Substitutions in an antibody Fv modelled against a bacterial thioesterase domain-containing protein

The starting design was an antibody Fv that lay across the β-strands of a bacterial thioesterase domain-containing protein. All structures and outcomes described here were computed, and none was tested experimentally.

Target: MERKQIARGHYLFAQANSLAVALIDAPVVLTGSARVRYKRPVQLGERVIAKAVVKVQKGNTYLISVYSYVEQDLVFKGQFIVTVPK

Starting design: VH: QVHLVQSGAEVKEPGSSVTVSCKASGGNFRNDVISWVRQAPGQGLEWMGGIIIIMDTATSAQRFQGRVTFTADESTTTVYMDLSSLRSDDTAVYYCARIELGPIGPDVSLLQPQLESWGQGTLVTVSS VL: EIVMTQSPATLSLSSGERATLSCRASRSIIENLAWYQQKPGQAPRLLIYDADELATGFSARFAGSGSGTEFTLTISSLQSEDSAIYYCQQDDDIPHLTFGQGTKVEIK

Predicted structure:
Amino acid sequence: MERKQIARGHYLFAQANSLAVALIDAPVVLTGSARVRYKRPVQLGERVIAKAVVKVQKGNTYLISVYSYVEQDLVFKGQFIVTVPK
Amino acid sequence: QVHLVQSGAEVKEPGSSVTVSCKASGGNFRNDVISWVRQAPGQGLEWMGGIIIIMDTATSAQRFQGRVTFTADESTTTVYMDLSSLRSDDTAVYYCARIELGPIGPDVSLLQPQLESWGQGTLVTVSS
Amino acid sequence: EIVMTQSPATLSLSSGERATLSCRASRSIIENLAWYQQKPGQAPRLLIYDADELATGFSARFAGSGSGTEFTLTISSLQSEDSAIYYCQQDDDIPHLTFGQGTKVEIK
Repeated sequence: MERKQIARGHYLFAQANSLAVALIDAPVVLTGSARVRYKRPVQLGERVIAKAVVKVQKGNTYLISVYSYVEQDLVFKGQFIVTVPK
Repeated sequence: QVHLVQSGAEVKEPGSSVTVSCKASGGNFRNDVISWVRQAPGQGLEWMGGIIIIMDTATSAQRFQGRVTFTADESTTTVYMDLSSLRSDDTAVYYCARIELGPIGPDVSLLQPQLESWGQGTLVTVSS
Repeated sequence: EIVMTQSPATLSLSSGERATLSCRASRSIIENLAWYQQKPGQAPRLLIYDADELATGFSARFAGSGSGTEFTLTISSLQSEDSAIYYCQQDDDIPHLTFGQGTKVEIK
């Protein structure tokens, strides 16, 4: 049985979390908490584009929203609290 | 289920201040975003502002800026709304409402329902 | 600020009829829309989240749909206990929230 027809949710999360961390220009960035929604399964061969926005910053802590799309379909959304250790 | 308990009804004079407390139980308080919403008699819901507890960051609606303050006390898992310079059109039921941000886990593929709960409401009456 | 506009203001229907409530956002909020039910003397109750997800404790007679700027709440067969005010609310701009002005649903 072929199991590669769909991308798993942890894959979408990992992509989104990596983008949220990369958005912050610092050598070390830690993700502390998140709220996520998986909108639909992603099929093998579908290209996922993630977009991230800093919603709130206080000192070294950021609230970041990430939205992931296959073409114009929203497939994942997440809100991440990330921190730059001092 | 998460639960929010608010302080009791208050009758205030114009020009005075009021503090409404909102004690949270269940979940993880640091991961909460507490919003404050009021409803004047016969009127709709009006967002006043809120606090992202882990960030110690409060935001208020522009019409309340300068006279509303939101604070949190982690030791008692309680959030406070302080509204000053009260006037008769501040007469309303004041609600706190909770959104919980989940922790990062090793398997985050699970679809989580949105956590939401409302306090019972606090009537603040500002005499004319 | 994202303005949420609901229509109609009041929807007066007979039991068993289909109710359709509309909510429009002043800009795209993707699917970041909730619907709340409020009965007299009670706090609002979450009914729909993420535009189309039914909250625990509500009948499948309630359905949400829409994305972007246009959203709909449908009650497929109106029951007497559905008489309430329904509010839409955006959470695209967290921590900033905005409510619509409400639609009152009445049973004739």

Heavy- and light-chain residues are prefixed H: and L: and numbered sequentially along each chain; unprefixed residues belong to the target. CDR-H2 rested against Ile81 and the region from Val56 to Tyr62, while CDR-H3 reached the strand from Thr31 to Arg35 and the helical residue Phe13. The light chain formed salt bridges with Arg37, Lys39 and Lys77. Each mutant was built from, and compared with, the best design so far, termed the template.

1. In H:L111M/L:D93Y, the CDR-H3 leucine had grazed Arg37 and Tyr38, and the CDR-L3 aspartate had lacked a stable contact. Predicted affinity was essentially unchanged. The methionine lay against Arg35 and Val36 and the tyrosine against Lys55, but the added contacts brought no evident benefit.

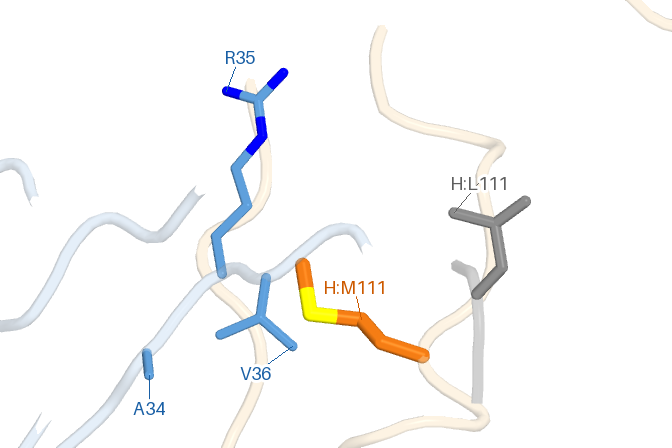
H:L111M near Ala34, Arg35 and Val36, with the old binder overlaid on the new pose (old side chain gray, new orange, target blue). The close-ups each come from a single predicted structure, whose polar contacts are dashed; a bond that most other predictions lack is treated as absent in the text.

2. H:L110R/H:Q114P/L:N32K replaced a leucine that brushed Tyr38, a glutamine hydrogen-bonded to Arg35 and a CDR-L1 asparagine hydrogen-bonded to Lys77. Predicted affinity held level. The pose shifted, the new residues made little contact and L:Asp50 lost its salt bridges, perhaps offset by new heavy-chain packing against Ser33, Arg35 and Leu63.

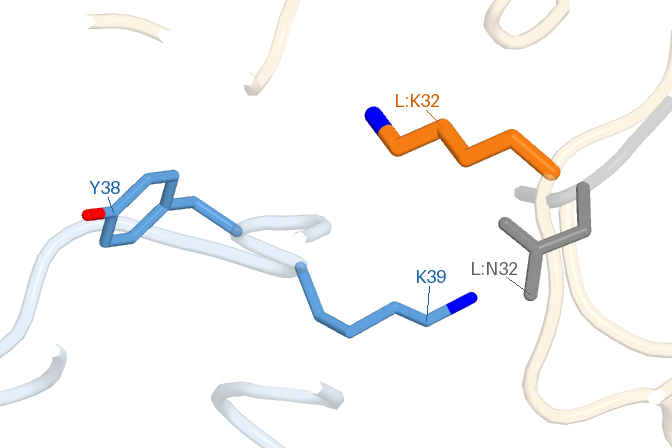
L:N32K near Tyr38 and Lys39, with the old binder overlaid on the new pose.

3. H:G102K/L:P95Q altered a CDR-H3 glycine at the margin of Ser33 and Ala34, and a CDR-L3 proline resting on Val56. No clear change in affinity was predicted. The glutamine kept the Val56 contact, and the lysine bonded to Ala34 backbone to backbone, an interaction that needs no particular side chain.

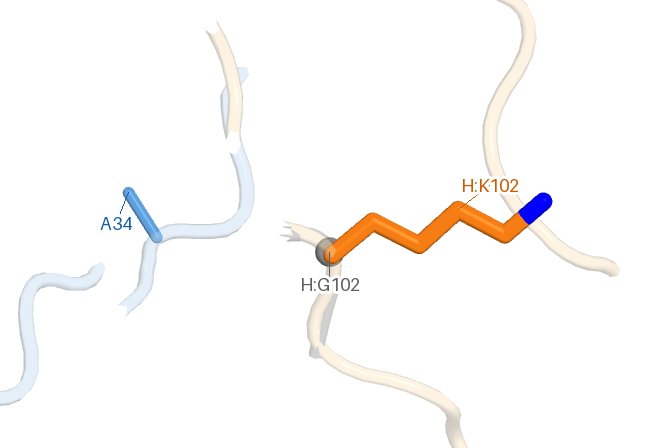
H:G102K beside Ala34.

4. H:L110S/H:L111Y/L:D50R changed two leucines loosely touching Tyr38, together with the CDR-L2 aspartate that paired with Arg37 and Lys77. Predicted affinity fell, and the mutant could not be placed reliably. Repulsion between the new arginine and these basic residues was plausible, although the leucine substitutions may have contributed.

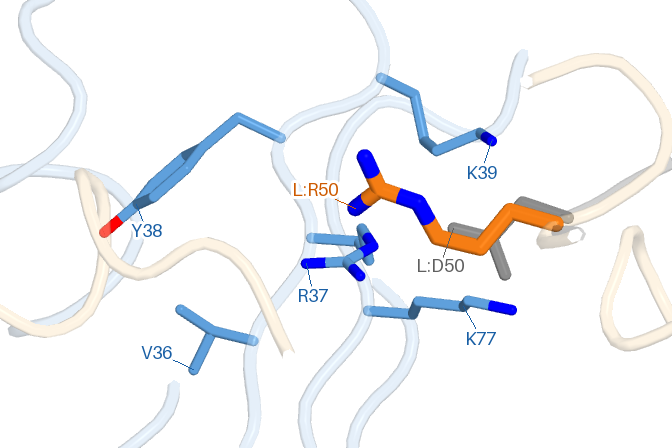
L:D50R near Val36, Arg37, Tyr38, Lys39 and Lys77, with the mutant overlaid on the template's pose.

5. H:L101F/H:V108I enlarged two CDR-H3 residues, the first lying against Arg35 and Ile81 and the second against Phe13. Predicted affinity rose, and this mutant became the template. The phenylalanine additionally reached Ala34, Leu63 and Gln79, the isoleucine met His10, and H:Ile104 gained a backbone hydrogen bond with Gly32. The ring probably covered this partly hydrophobic surface more fully, though the two substitutions were not separated.

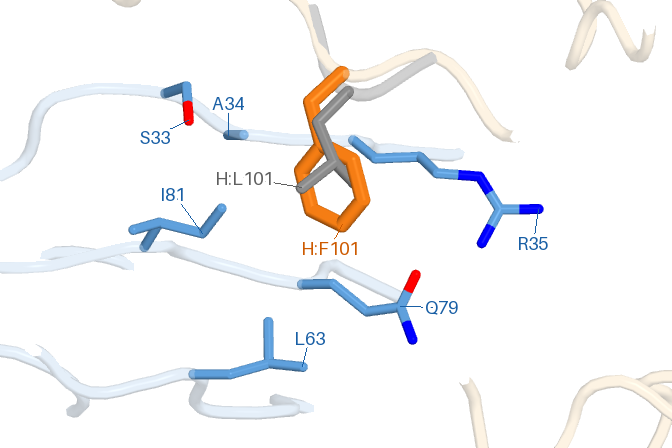
H:L101F among Ser33, Ala34, Arg35, Leu63, Gln79 and Ile81.

6. In H:N31S/H:L110I, the CDR-H1 asparagine had contacted Ser33, while the leucine had skimmed Val36 and Tyr38. The mutant roughly matched the template in predicted affinity. Neither new residue engaged the target firmly, suggesting that both positions were peripheral.

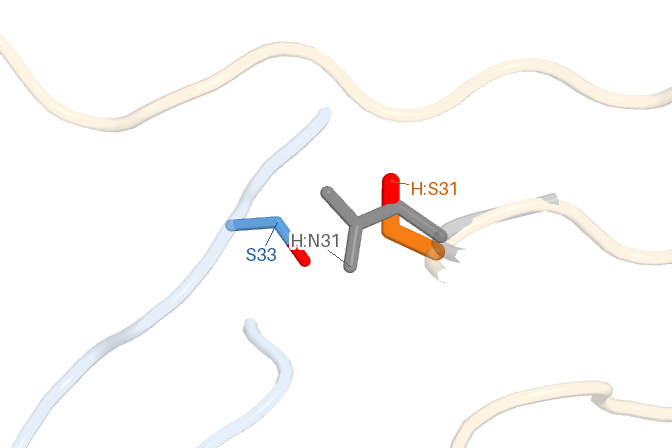
H:N31S beside Ser33.

7. H:F101L/L:D50R/L:I94Q exchanged the broadly contacting phenylalanine, the aspartate then bridging Arg37, Lys39 and Lys77, and a CDR-L3 isoleucine touching Leu63 and Gln79. Predicted affinity fell sharply. No dependable pose emerged, so individual effects were unclear, but reduced hydrophobic packing may have compounded the charge reversal.

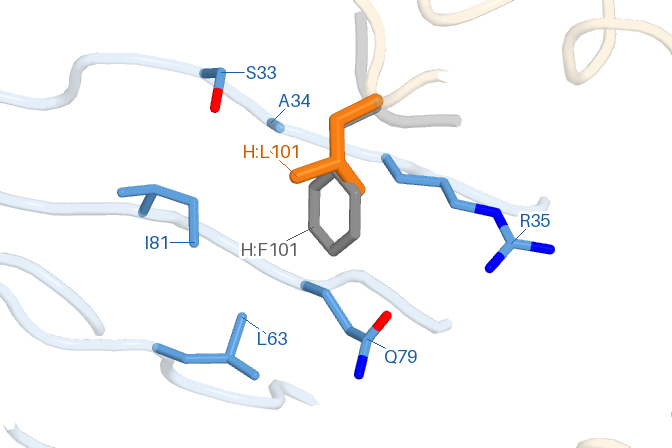
H:F101L with Ser33, Ala34, Arg35, Leu63, Gln79 and Ile81.

8. H:I108Y/H:P113Q involved two CDR-H3 residues, an isoleucine against His10 and a proline just within reach of Arg37. Predicted affinity neither rose nor fell appreciably. The tyrosine spanned His10 and Phe13, and the glutamine made a backbone-mediated hydrogen bond with Arg37. The helix thus appeared to tolerate a larger neighbour without rewarding it.

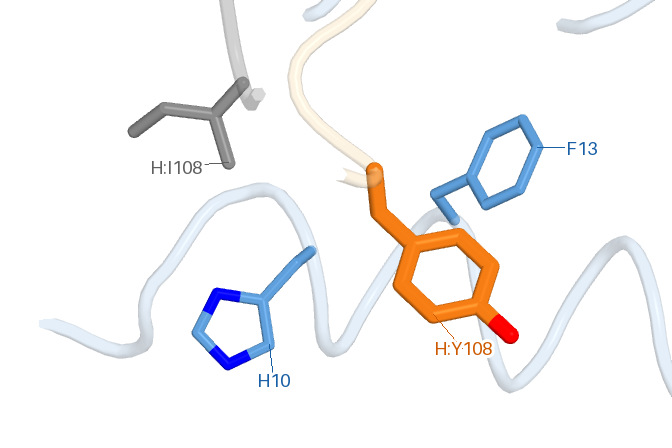
H:I108Y near His10 and Phe13, with the old binder overlaid on the new pose.

9. H:N31S/L:D50Y removed the asparagine beside Ser33 and the aspartate serving Arg37, Lys39 and Lys77. A fall in affinity was predicted, and the binding mode was uncertain. Since H:N31S had been tolerated in mutant 6, loss of the carboxylate was the likelier cause.

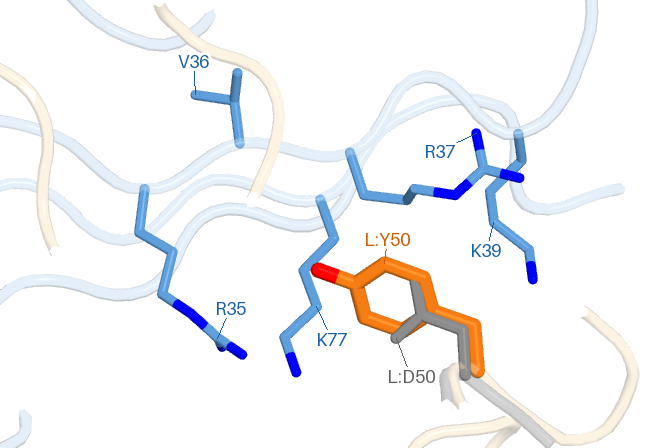
L:D50Y near Arg35, Val36, Arg37, Lys39 and Lys77.

10. H:F101L/H:L115M combined replacement of the phenylalanine, which stretched from Ala34 to Leu63 and Gln79, with that of a leucine lacking persistent contacts. Predicted affinity fell. H:Leu101 retained only Arg35 and Ile81, and the Gly32 hydrogen bond disappeared. Because the methionine also stayed clear of the target, the loss pointed to the missing ring.

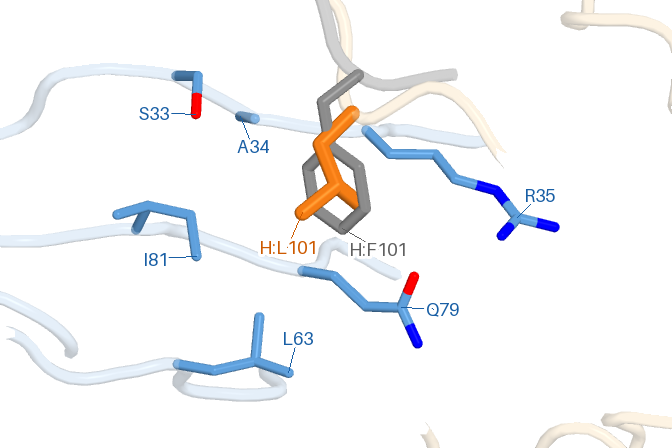
H:F101L among Ser33, Ala34, Arg35, Leu63, Gln79 and Ile81.

11. In H:T57L/H:I104L, the CDR-H2 threonine had scarcely met Val56 and Lys58, whereas the isoleucine had touched Phe13 and Thr31 through Ala34, hydrogen-bonding to Gly32. The mutant rose in predicted affinity and was adopted as the template. H:Leu57 settled against Val56 and Lys58, while H:Leu104 kept only Phe13 and Thr31. Better nonpolar contact in CDR-H2 may explain the gain, although neither substitution was tested alone.

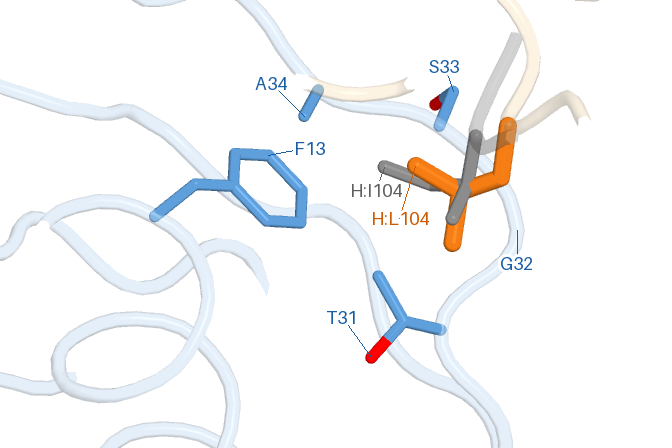
H:I104L near Phe13, Thr31, Gly32, Ser33 and Ala34.

12. H:L104R/H:I108M/L:D50W replaced two aliphatic residues adjoining Phe13 and the aspartate paired with Arg37 and Lys77. Predicted affinity dropped. The arginine made only glancing contacts, and the methionine moved to Gly9, His10 and Tyr38. The tryptophan lay against Arg37, Lys39, Leu74, Phe76 and Lys77, but this apparently could not compensate for the lost salt bridges and Phe13 packing.

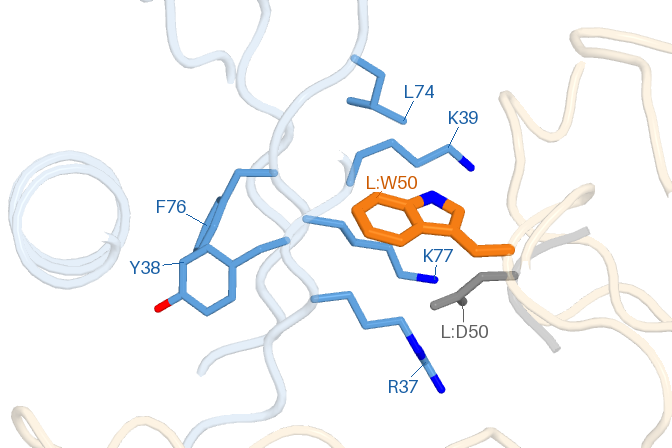
L:D50W among Arg37, Tyr38, Lys39, Leu74, Phe76 and Lys77.

13. H:S109I/L:N32F changed a CDR-H3 serine at the fringe of Tyr38 and the asparagine then hydrogen-bonded to Tyr67 and Lys77. Here predicted affinity fell. The isoleucine touched Gly9, and the phenylalanine lay against Tyr67, Leu74 and Lys77 without replacing either hydrogen bond. This may have mattered, although mutant 2 had tolerated lysine here in a shifted pose.

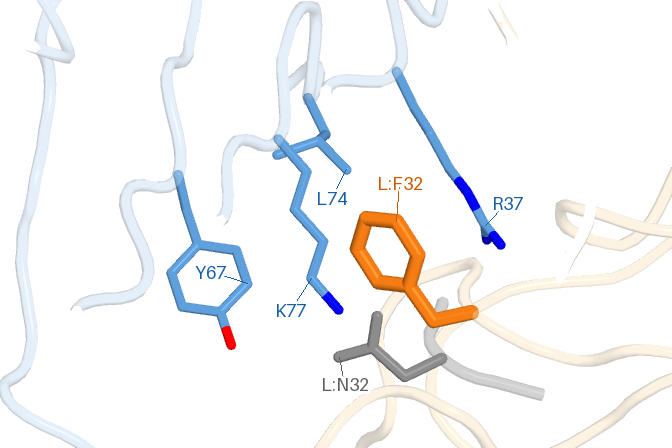
L:N32F near Arg37, Tyr67, Leu74 and Lys77.

14. H:I52L/L:N32Q/L:D50E altered a CDR-H2 isoleucine marginal to Leu63 and Ile81, the asparagine bonded to Tyr67 and Lys77, and the aspartate bridging Arg37 and Lys77. The result was a fall in predicted affinity. The leucine remained marginal, and both light-chain residues held Lys77 but lost their other partners. An extra methylene probably misplaced the polar groups, even with charge conserved.

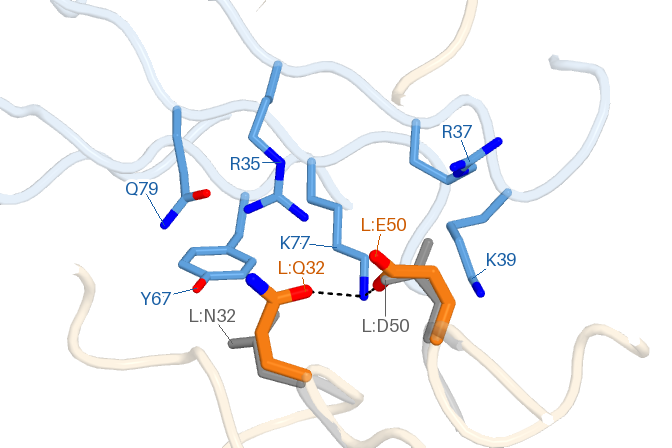
L:D50E and L:N32Q near Arg35, Arg37, Lys39, Tyr67, Lys77 and Gln79.

15. H:L115F/L:N32D/L:D92E replaced a non-contacting leucine, the asparagine between Tyr67 and Lys77, and a CDR-L3 aspartate bound to Lys55. Predicted affinity rose, making this mutant the template. L:Asp32 preserved the Tyr67 hydrogen bond and formed a salt bridge with Lys77. L:Glu92 maintained the Lys55 interactions, and H:Phe115 had no stable contact. Adding charge without adding length at L:32 was a plausible, though not isolated, explanation.

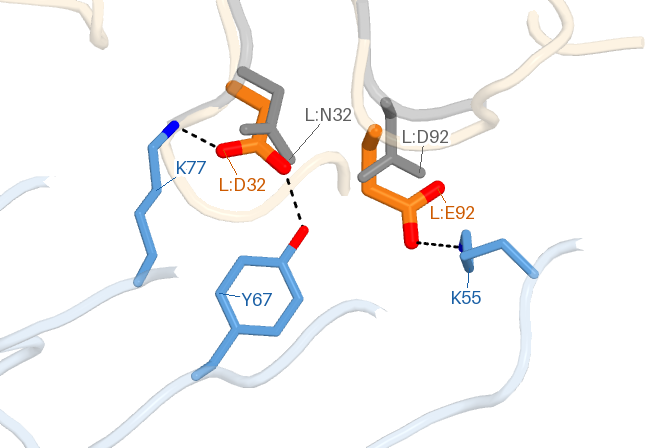
L:N32D and L:D92E near Lys55, Tyr67 and Lys77.

Mutant 15 was the best design overall, carrying H:T57L/H:L101F/H:I104L/H:V108I/H:L115F/L:N32D/L:D92E. Its predicted affinity was far above that of the starting design, and its interface was modelled with moderate confidence.

Final design: VH: QVHLVQSGAEVKEPGSSVTVSCKASGGNFRNDVISWVRQAPGQGLEWMGGIIIIMDLATSAQRFQGRVTFTADESTTTVYMDLSSLRSDDTAVYYCARIEFGPLGPDISLLQPQFESWGQGTLVTVSS VL: EIVMTQSPATLSLSSGERATLSCRASRSIIEDLAWYQQKPGQAPRLLIYDADELATGFSARFAGSGSGTEFTLTISSLQSEDSAIYYCQQDEDIPHLTFGQGTKVEIK

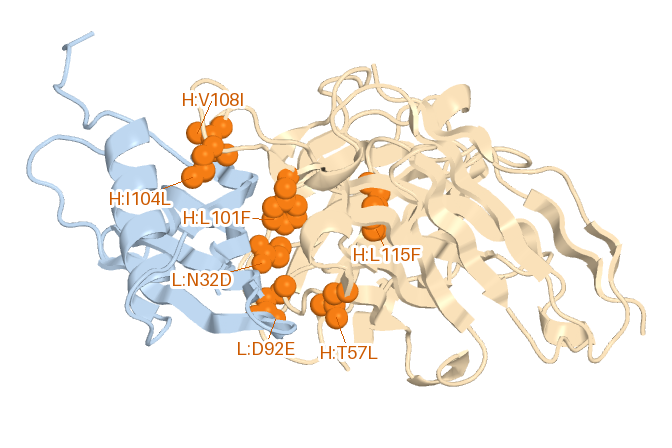
The final complex, with the target pale blue, the binder pale orange and side chains differing from the start shown as orange spheres.

The predictions favored a hydrophobic heavy-chain surface beside an acidic light-chain surface. The preferred heavy chain placed an aromatic ring at H:101, spanning Arg35, Leu63, Gln79 and Ile81, and nonpolar residues at H:104 and H:108 against Phe13. H:Ile54 and H:Met55 covered Ile81, and H:Leu57 met Val56 and Lys58. In the light chain, short carboxylates at L:32 and L:50 suited Lys77 and Arg37, supported by acids at L:31, L:91 and L:92 facing Lys39, Arg35 and Lys55.

The predictions argued most consistently against replacing L:Asp50, since every mutant that did so fell, even with glutamate, although each carried other substitutions. They also disfavored shrinking H:Phe101 and, less certainly, arginine at H:104 or phenylalanine or glutamine at L:32. Additional contacts alone did not reliably raise predicted affinity, particularly where they displaced a well-positioned salt bridge.